Engineer: The target is the copper chaperone CopZ from Kribbella, possibly one domain of it: MNTQTFRVLGMTCVHCVDFVSAELERLPGITSVEVDLPAGSVTLTSTHHLTATQIRSAVEEAGYDLPAPTD

The starting antibody Fv is: VH: EVQLVESGGGLVKPGGSLRLSCAASGFTFSDYYMHWVRQTPEKRLEWVATINRNGINKYFPDSVKGRFTISRDNAKNSLYLQMNSLRAEDTAVYYCARELIDRDISGVAGMDVWGQGTTVTVSS VL: DIVMTQTPLSLSVTPGQPASISCKSSQRLEEIKGLTYFNWYLQKPGQSPQLLIYYVSKRLSGVPDRFSGSGSGTDFTLKISRVEAEDVGVYYCMQDLLLPYTFGGGTKVEIK

In silico complex, binder last:
Amino acid sequence: MNTQTFRVLGMTCVHCVDFVSAELERLPGITSVEVDLPAGSVTLTSTHHLTATQIRSAVEEAGYDLPAPTD
Amino acid sequence: EVQLVESGGGLVKPGGSLRLSCAASGFTFSDYYMHWVRQTPEKRLEWVATINRNGINKYFPDSVKGRFTISRDNAKNSLYLQMNSLRAEDTAVYYCARELIDRDISGVAGMDVWGQGTTVTVSS
Amino acid sequence: DIVMTQTPLSLSVTPGQPASISCKSSQRLEEIKGLTYFNWYLQKPGQSPQLLIYYVSKRLSGVPDRFSGSGSGTDFTLKISRVEAEDVGVYYCMQDLLLPYTFGGGTKVEIK
């Protein structure tokens, strides 16, 4: 099992979490998407490592952004 | 045909625990966010908990956070509310409710199906 | 927390006459992807609450067209164009935009 944690900008409510989670759950190998809404952080559990490009594309498809890489 | 049925309510002393169940039928339970909402003796409606489709993400107001736990078993079409450290102000009728899915706009909103409720009384 | 304030607290309506219920939120209910997360429920005597209107103005399937919702920002209104005996009960507004989700205190509608 692979675990990856990253922040998502602009998630202010449960509906935002649902939009982001739905897109991430479509990625191949995803087993869970856990969101800490106050922190704005997402933890993926997956069968293999997902690339930064895959994650960014899914988050942007949901209508949200990742912070700059140094964040 | 779409139906939610709560059970597990009763009389309990302050500090006690109780587990509520909600049996779902007539729809694909695993597609829906589920909620618990309670109605106090004064007829006020209070949101109590929300759980996402696969049961990983859970949400609570501060009034019950740390005392109540929500869970679901999608294989059994069942939703649960574990209530610990009960207080007199937790006395209410507890409803489970299904979040509406609006397929036309790919959105969710409101609670379109409610059970009949189960009564919890917390009293010495 | 967003406080939802309903007025009036109760209303007696002659059958066939219109009724109007106001709900005000303590802060703006900002849109997310063009949607305002505001709902109306009716609880008939002895029954569970039932959803009437979501997204401010969208009627749930099966809700009669004499019910209409409107509003934006902080001010929301439910109108019943011609009240019928089956419309008696307590009406609640609700916001499901921000946690904790909150309901209004209710408006009792009865026939005189």

Analyst: All structures and outcomes here come from computation, not experiment.

Engineer: Numbering each chain sequentially, with H: and L: for the binder and no prefix for the target, is L:p.Leu35Lys with L:p.Leu97Ile harmful or helpful? L:Leu35 in CDR-L1 has no steady contact, and L:Leu97 in CDR-L3 grazes Cys13 and His15.

Analyst: Helpful, the predictions say, so this becomes the running best. L:Ile97 packs against Cys13, while L:Lys35 finds no partner. The added packing may help, but the two mutations are not tested apart.

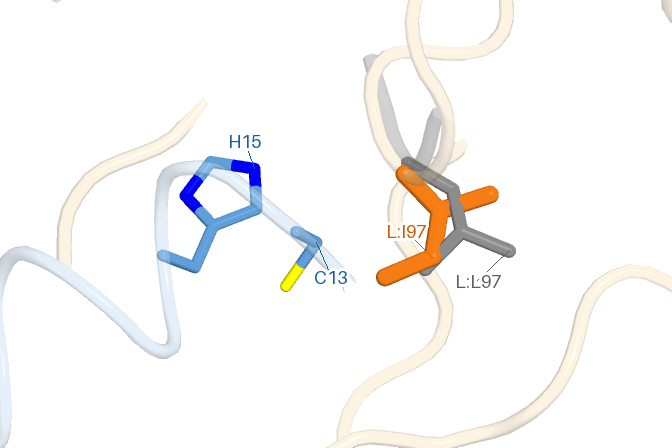
L:p.Leu97Ile beside Cys13 and His15, with the old side chain gray, the new one orange and target residues blue. Dashes in these pictures mark polar contacts in a single prediction; the description keeps to bonds found in a majority of the models.

Engineer: Evaluate the effect on affinity of H:p.Leu100Met, at a CDR-H3 position with no stable target contact.

Analyst: Predicted affinity decreases, so leucine stays. Methionine makes no stable contact either, leaving the loss unexplained.

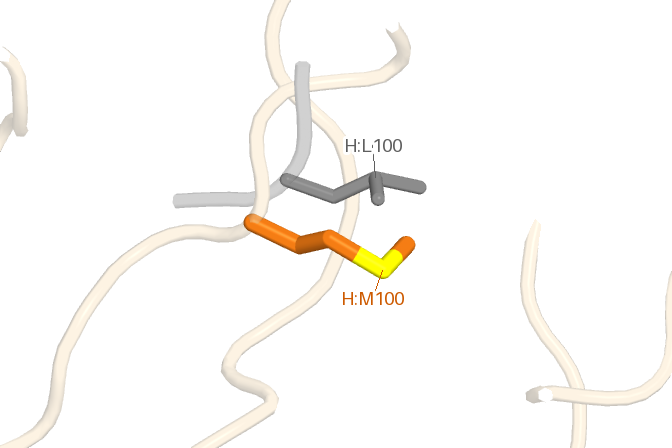
H:p.Leu100Met, with no target residue close enough to draw.

Engineer: Does the binder bind better with L:p.Ile97Asn, which replaces the side chain resting on Cys13?

Analyst: No, it is predicted to bind worse, and the mutation is dropped. Asparagine only brushes Cys13, which probably suits a nonpolar neighbor better than an amide.

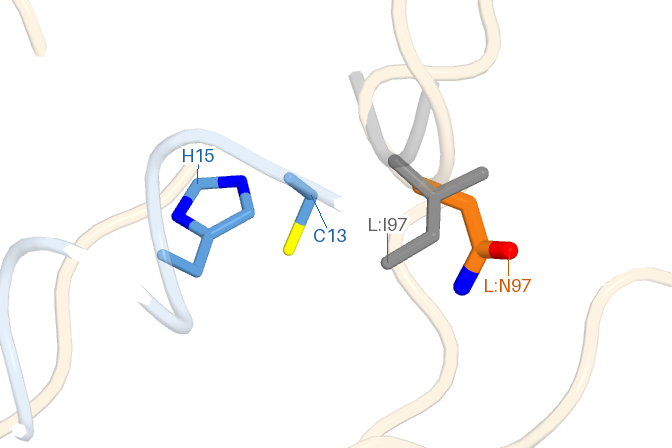
L:p.Ile97Asn beside Cys13 and His15.

Engineer: Is H:p.Arg53Glu with H:p.Tyr59Val harmful or helpful? In CDR-H2, H:Arg53 forms a salt bridge with Asp18, and H:Tyr59 lies against Val14 and Leu37.

Analyst: Very harmful, apparently, so neither is kept. The model cannot place this binder reliably. Glutamate could repel Asp18, and valine may be too short to cover the hydrophobic patch.

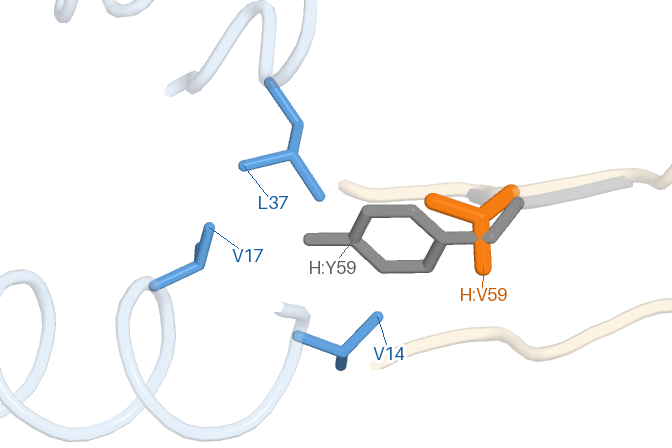
H:p.Tyr59Val laid onto the earlier design's pose, near Val14, Val17 and Leu37.

Engineer: Evaluate H:p.Ile101Met with the reversion L:p.Ile97Leu. H:Ile101 in CDR-H3 has no steady contact, while L:Ile97 packs against Cys13.

Analyst: Predicted affinity increases, and both enter the running best. H:Met101 reaches His15 and Asp18 on the target helix, while L:Leu97 again just grazes Cys13 and His15. Methionine's longer, flexible chain plausibly outweighs the lost packing, though its effect is not isolated.

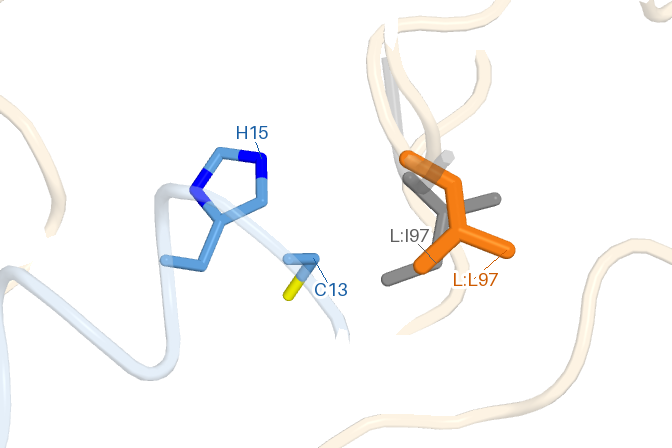
L:p.Ile97Leu beside Cys13 and His15.

Engineer: Is binding better with H:p.Tyr33Lys, H:p.Arg53Gln and L:p.Tyr37Thr? H:Tyr33 in CDR-H1 packs and hydrogen-bonds with Asp18, H:Arg53 pairs with its charge, and L:Tyr37 in CDR-L1 rests on His15.

Analyst: No, it is predicted to be far worse, and the design is discarded. No dependable pose emerges. Losing two aromatic rings and the arginine may loosen the hold on Asp18 and His15 together.

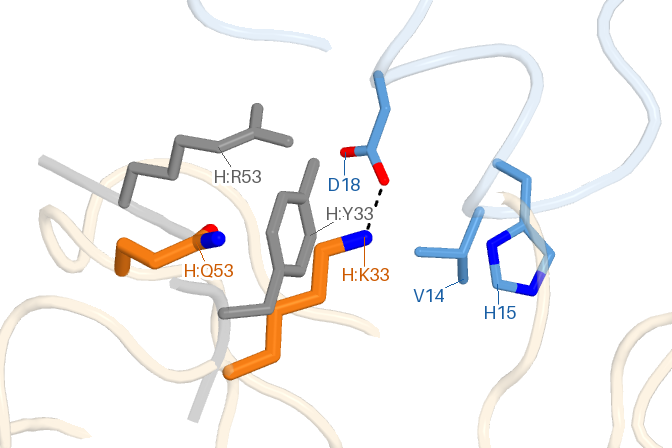
H:p.Tyr33Lys and H:p.Arg53Gln near Val14, His15 and Asp18.

Engineer: Are H:p.Tyr33Arg, H:p.Tyr59Asn and L:p.Tyr101Phe harmful or helpful? The first tyrosine holds Asp18, the second covers Val14, and the third, in CDR-L3, skims Val14 and His15.

Analyst: Very harmful in the predictions, so all three tyrosines stay. H:Arg33 and L:Phe101 pack against Val14, which H:Asn59 hardly reaches. H:Arg33 gains a salt bridge to Asp18, but H:Arg53 loses its own, suggesting that the arginines compete for one carboxylate.

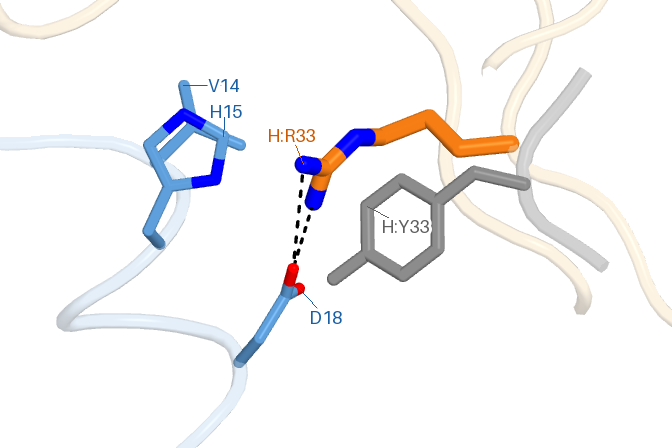
H:p.Tyr33Arg near Val14, His15 and Asp18.

Engineer: Evaluate H:p.Glu99Ala, at a CDR-H3 residue that lightly touches His15.

Analyst: Computed affinity decreases, so glutamate stays. Alanine has no steady contact, the H:Arg53 salt bridge disappears, and L:Ile32 trades Cys13 for Phe19. The glutamate may help position the surrounding loops.

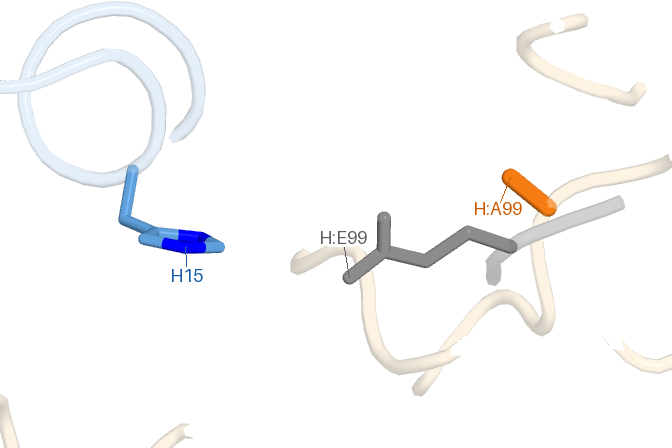
H:p.Glu99Ala beside His15.

Engineer: Does the binder bind better with H:p.Leu100Asn? That leucine still lacks a steady contact.

Analyst: Yes, better by prediction, giving a new running best. Asparagine does not engage the target either, but neighboring H:Met101 gains packing against Val14. Since methionine at position 100 fares worse, a small polar residue may favor a more suitable loop shape.

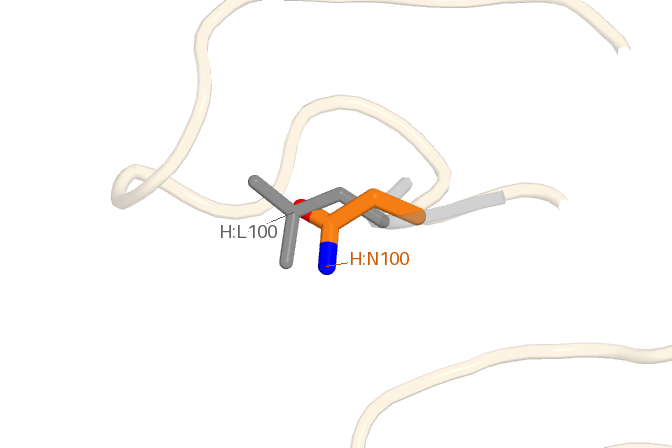
H:p.Leu100Asn, with no target residue close enough to draw.

Engineer: Are H:p.Asn52Asp, H:p.Ile56Leu and H:p.Ala109Ser harmful or helpful? H:Ile56 in CDR-H2 lies against Ser32 and Glu34 on a target strand, and the others have no steady contact.

Analyst: Helpful, apparently, and all three join the running best. H:Leu56 keeps only Ser32, H:Asp52 and H:Ser109 gain no partners, and L:Ile32 loses Cys16. These contacts do not explain the predicted gain.

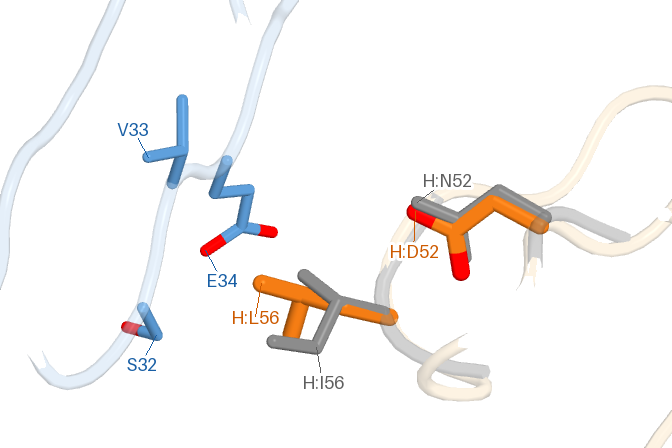
H:p.Ile56Leu and H:p.Asn52Asp, with Ser32, Val33 and Glu34.

Engineer: Evaluate H:p.Tyr59Met with H:p.Ile105Val. H:Tyr59 covers Val14, and H:Ile105 in CDR-H3 meets Phe19.

Analyst: Predicted affinity decreases sharply, and neither is kept. H:Met59 packs against Val14 and Leu37, and H:Val105 still meets Phe19. Other contacts rearrange, with L:Leu99 losing Val14 and L:Ile32 losing Cys13, so shape may matter as well as hydrophobicity.

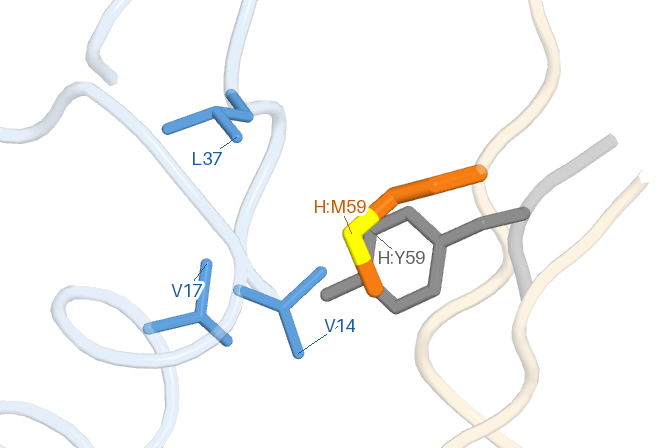
H:p.Tyr59Met near Val14, Val17 and Leu37.

Engineer: Is binding better with H:p.Leu56Asn, H:p.Arg103Lys and L:p.Tyr101Arg? H:Leu56 rests on Ser32, and L:Tyr101 skims Val14 and His15. H:Arg103 in CDR-H3 packs against Asp18 and Ala22 and forms salt bridges with Asp18 and Glu25.

Analyst: No, far worse in the model, so the running best stands. H:Lys103 lies against Phe19 with neither salt bridge, and the other two new residues make only glancing contact. Arginine's broad guanidinium group probably links two acids in a way lysine cannot, though all three mutations may contribute.

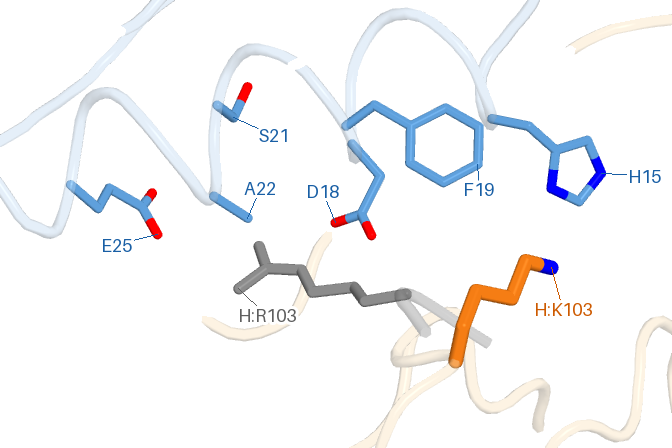
H:p.Arg103Lys near Asp18, Phe19, Ala22 and Glu25.

Engineer: Are H:p.Leu56Tyr, H:p.Met101Leu and L:p.Tyr37Thr harmful or helpful? H:Leu56 touches Ser32, H:Met101 covers Val14 and His15, and L:Tyr37 also meets His15.

Analyst: Very harmful by prediction, and none is kept. H:Tyr56 packs against Ser32 and Val33 and hydrogen-bonds to the Thr31 backbone, H:Leu101 adds Asp18, and L:Thr37 retains His15. The added contacts offer no explanation for the loss.

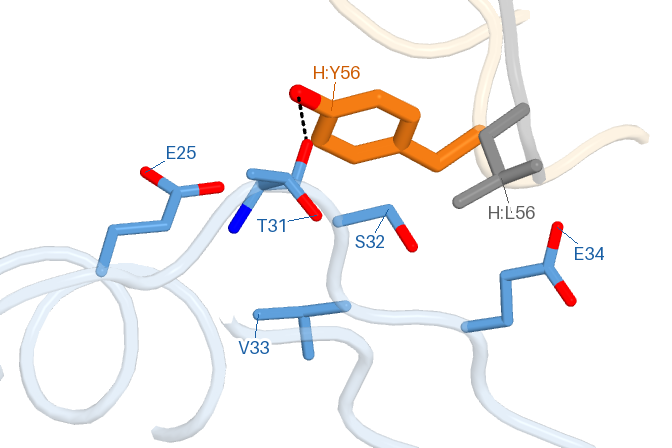
H:p.Leu56Tyr near Thr31, Ser32, Val33 and Glu34.

Engineer: Evaluate H:p.Tyr59Val, L:p.Tyr37Pro and L:p.Leu98Asp. The tyrosines cover Val14 and His15 respectively, while L:Leu98 in CDR-L3 brushes Thr12 and Cys13.

Analyst: Expected affinity decreases greatly, so the design is dropped. L:Asp98 hydrogen-bonds to Thr12, but valine and proline scarcely reach the tyrosines' partners. Hydrogen bonds from H:Asn57 to the Val33 backbone and from L:Lys33 to the Ala62 backbone also vanish. The smaller side chains may let the binder shift.

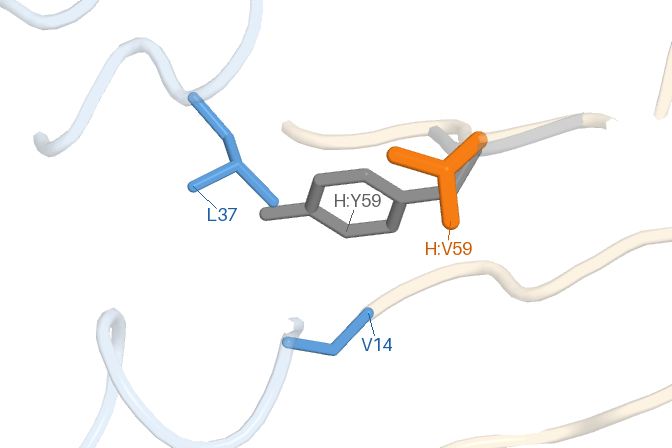
H:p.Tyr59Val near Val14 and Leu37, with the old binder laid onto the new pose.

Engineer: Does the binder bind better with H:p.Asp102Phe and L:p.Leu99Lys? H:Asp102 in CDR-H3 grazes Phe19, and L:Leu99 in CDR-L3 packs against Val14.

Analyst: No, predicted binding is far worse, and both are rejected. The pose is too uncertain to read contacts from. A charge beside Val14 could be costly, and phenylalanine might disturb CDR-H3.

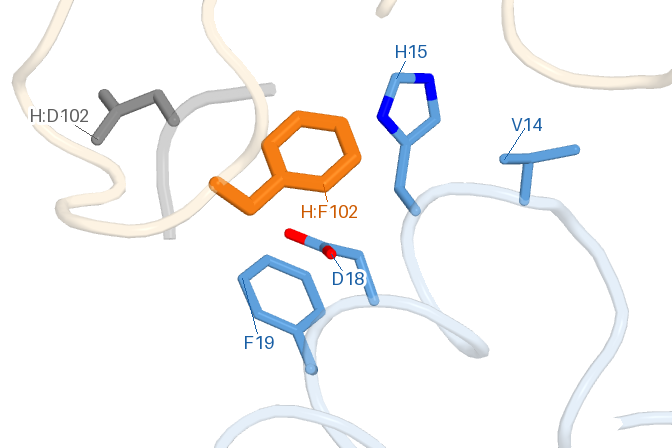
H:p.Asp102Phe laid onto the earlier design's pose, near Val14, His15, Asp18 and Phe19.

Engineer: Is L:p.Tyr37Thr with L:p.Leu99Thr harmful or helpful? The present residues sit against His15 and Val14 respectively.

Analyst: Very harmful, apparently, so the running best is unchanged. L:Thr37 still meets His15 in the model, but L:Thr99 only skims Val14, and H:Met101 loses it. Threonine is probably too small and polar to replace these larger side chains.

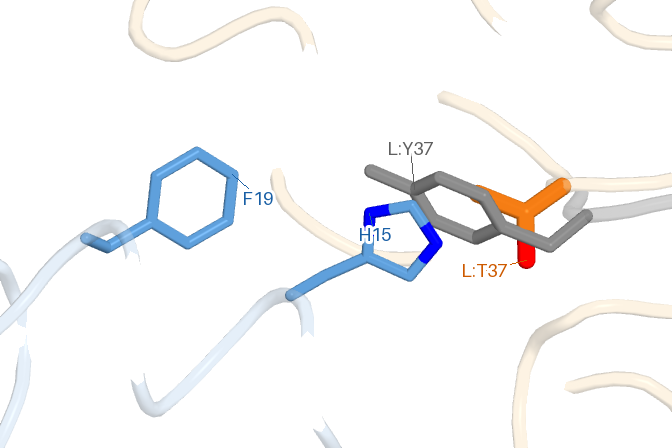
L:p.Tyr37Thr beside His15 and Phe19.

Engineer: Evaluate H:p.Asn57Pro with L:p.Leu99Thr. H:Asn57 in CDR-H2 hydrogen-bonds to the backbone of Val33 and Val35, and L:Leu99 covers Val14.

Analyst: Modelled affinity decreases steeply, and neither is kept. Proline cannot donate a hydrogen bond and merely brushes Val17 and Val35, while threonine again hardly reaches Val14. H:Asp52 also ends up near Asp18, so repulsion may compound the lost bonds and packing.

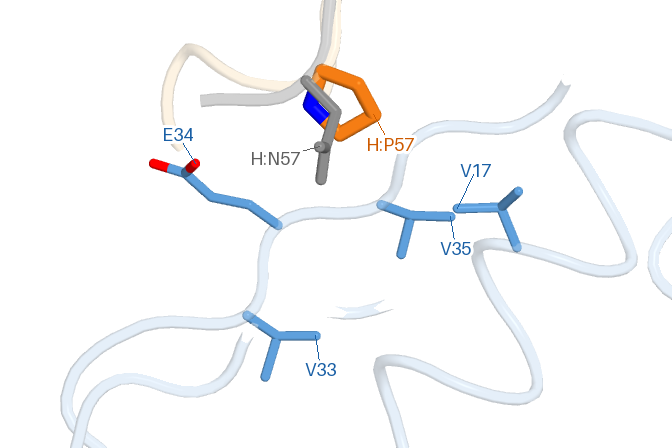
H:p.Asn57Pro near Val17, Val33, Glu34 and Val35.

Engineer: Is binding better with H:p.Asn57Tyr and H:p.Arg103Tyr? The asparagine holds the strand backbone, and the arginine bridges Asp18 and Glu25.

Analyst: No, it is predicted to be far worse, so both are dropped. H:Tyr57 keeps both backbone bonds and adds packing. H:Tyr103 lies against Phe19, Ala22 and Arg26, hydrogen-bonding to the last. The missing salt bridges are a likely cause, as with lysine here, but neither mutation is isolated.

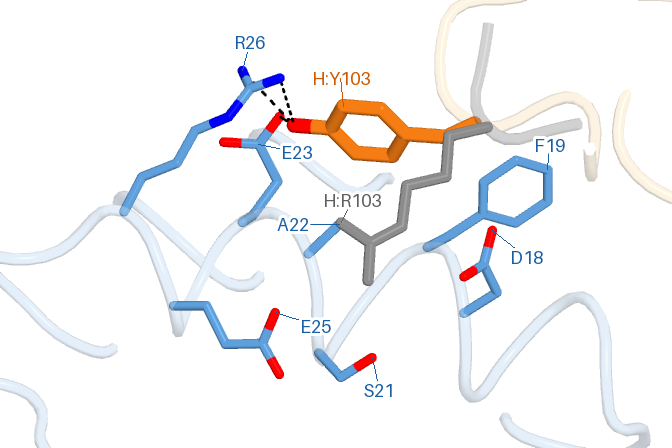
H:p.Arg103Tyr near Asp18, Phe19, Ala22, Glu25 and Arg26.

Engineer: Which design is best overall?

Analyst: The one carrying H:p.Asn52Asp, H:p.Ile56Leu, H:p.Leu100Asn, H:p.Ile101Met, H:p.Ala109Ser and L:p.Leu35Lys. It has a confidently modelled interface and is predicted to bind far better than the start.

Its sequence is: VH: EVQLVESGGGLVKPGGSLRLSCAASGFTFSDYYMHWVRQTPEKRLEWVATIDRNGLNKYFPDSVKGRFTISRDNAKNSLYLQMNSLRAEDTAVYYCARENMDRDISGVSGMDVWGQGTTVTVSS VL: DIVMTQTPLSLSVTPGQPASISCKSSQRLEEIKGKTYFNWYLQKPGQSPQLLIYYVSKRLSGVPDRFSGSGSGTDFTLKISRVEAEDVGVYYCMQDLLLPYTFGGGTKVEIK

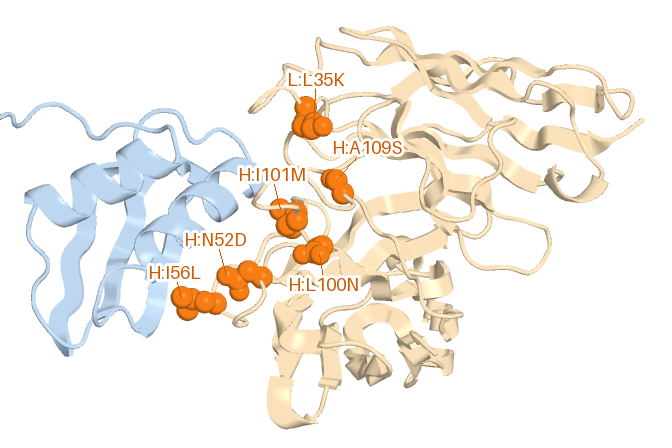
The final complex, with the target pale blue, the binder pale orange and side chains that differ from the start as orange spheres.

Engineer: What does this target want from a binder?

Analyst: The predictions favor arginines facing the helix's acids, H:Arg53 at Asp18 and H:Arg103 at Asp18 and Glu25, supported by a hydrogen bond from H:Tyr33. Around Val14 and His15 they favor large aromatic or nonpolar side chains: H:Tyr59, H:Met101, L:Tyr37 and L:Leu99. H:Ile105 and L:Lys33 cover Phe19, L:Ile32 meets Cys13, and H:Asn57 supplies hydrogen bonds to the strand backbone. Behind the contacts, H:Glu99 and a small polar H:Asn100 are preferred.

They disfavor removing those arginines, adding a competing one at Asp18, shrinking the tyrosines, putting polar or charged residues against Val14, and placing proline opposite the strand. These warnings come from combined mutations, so each residue's share remains an inference.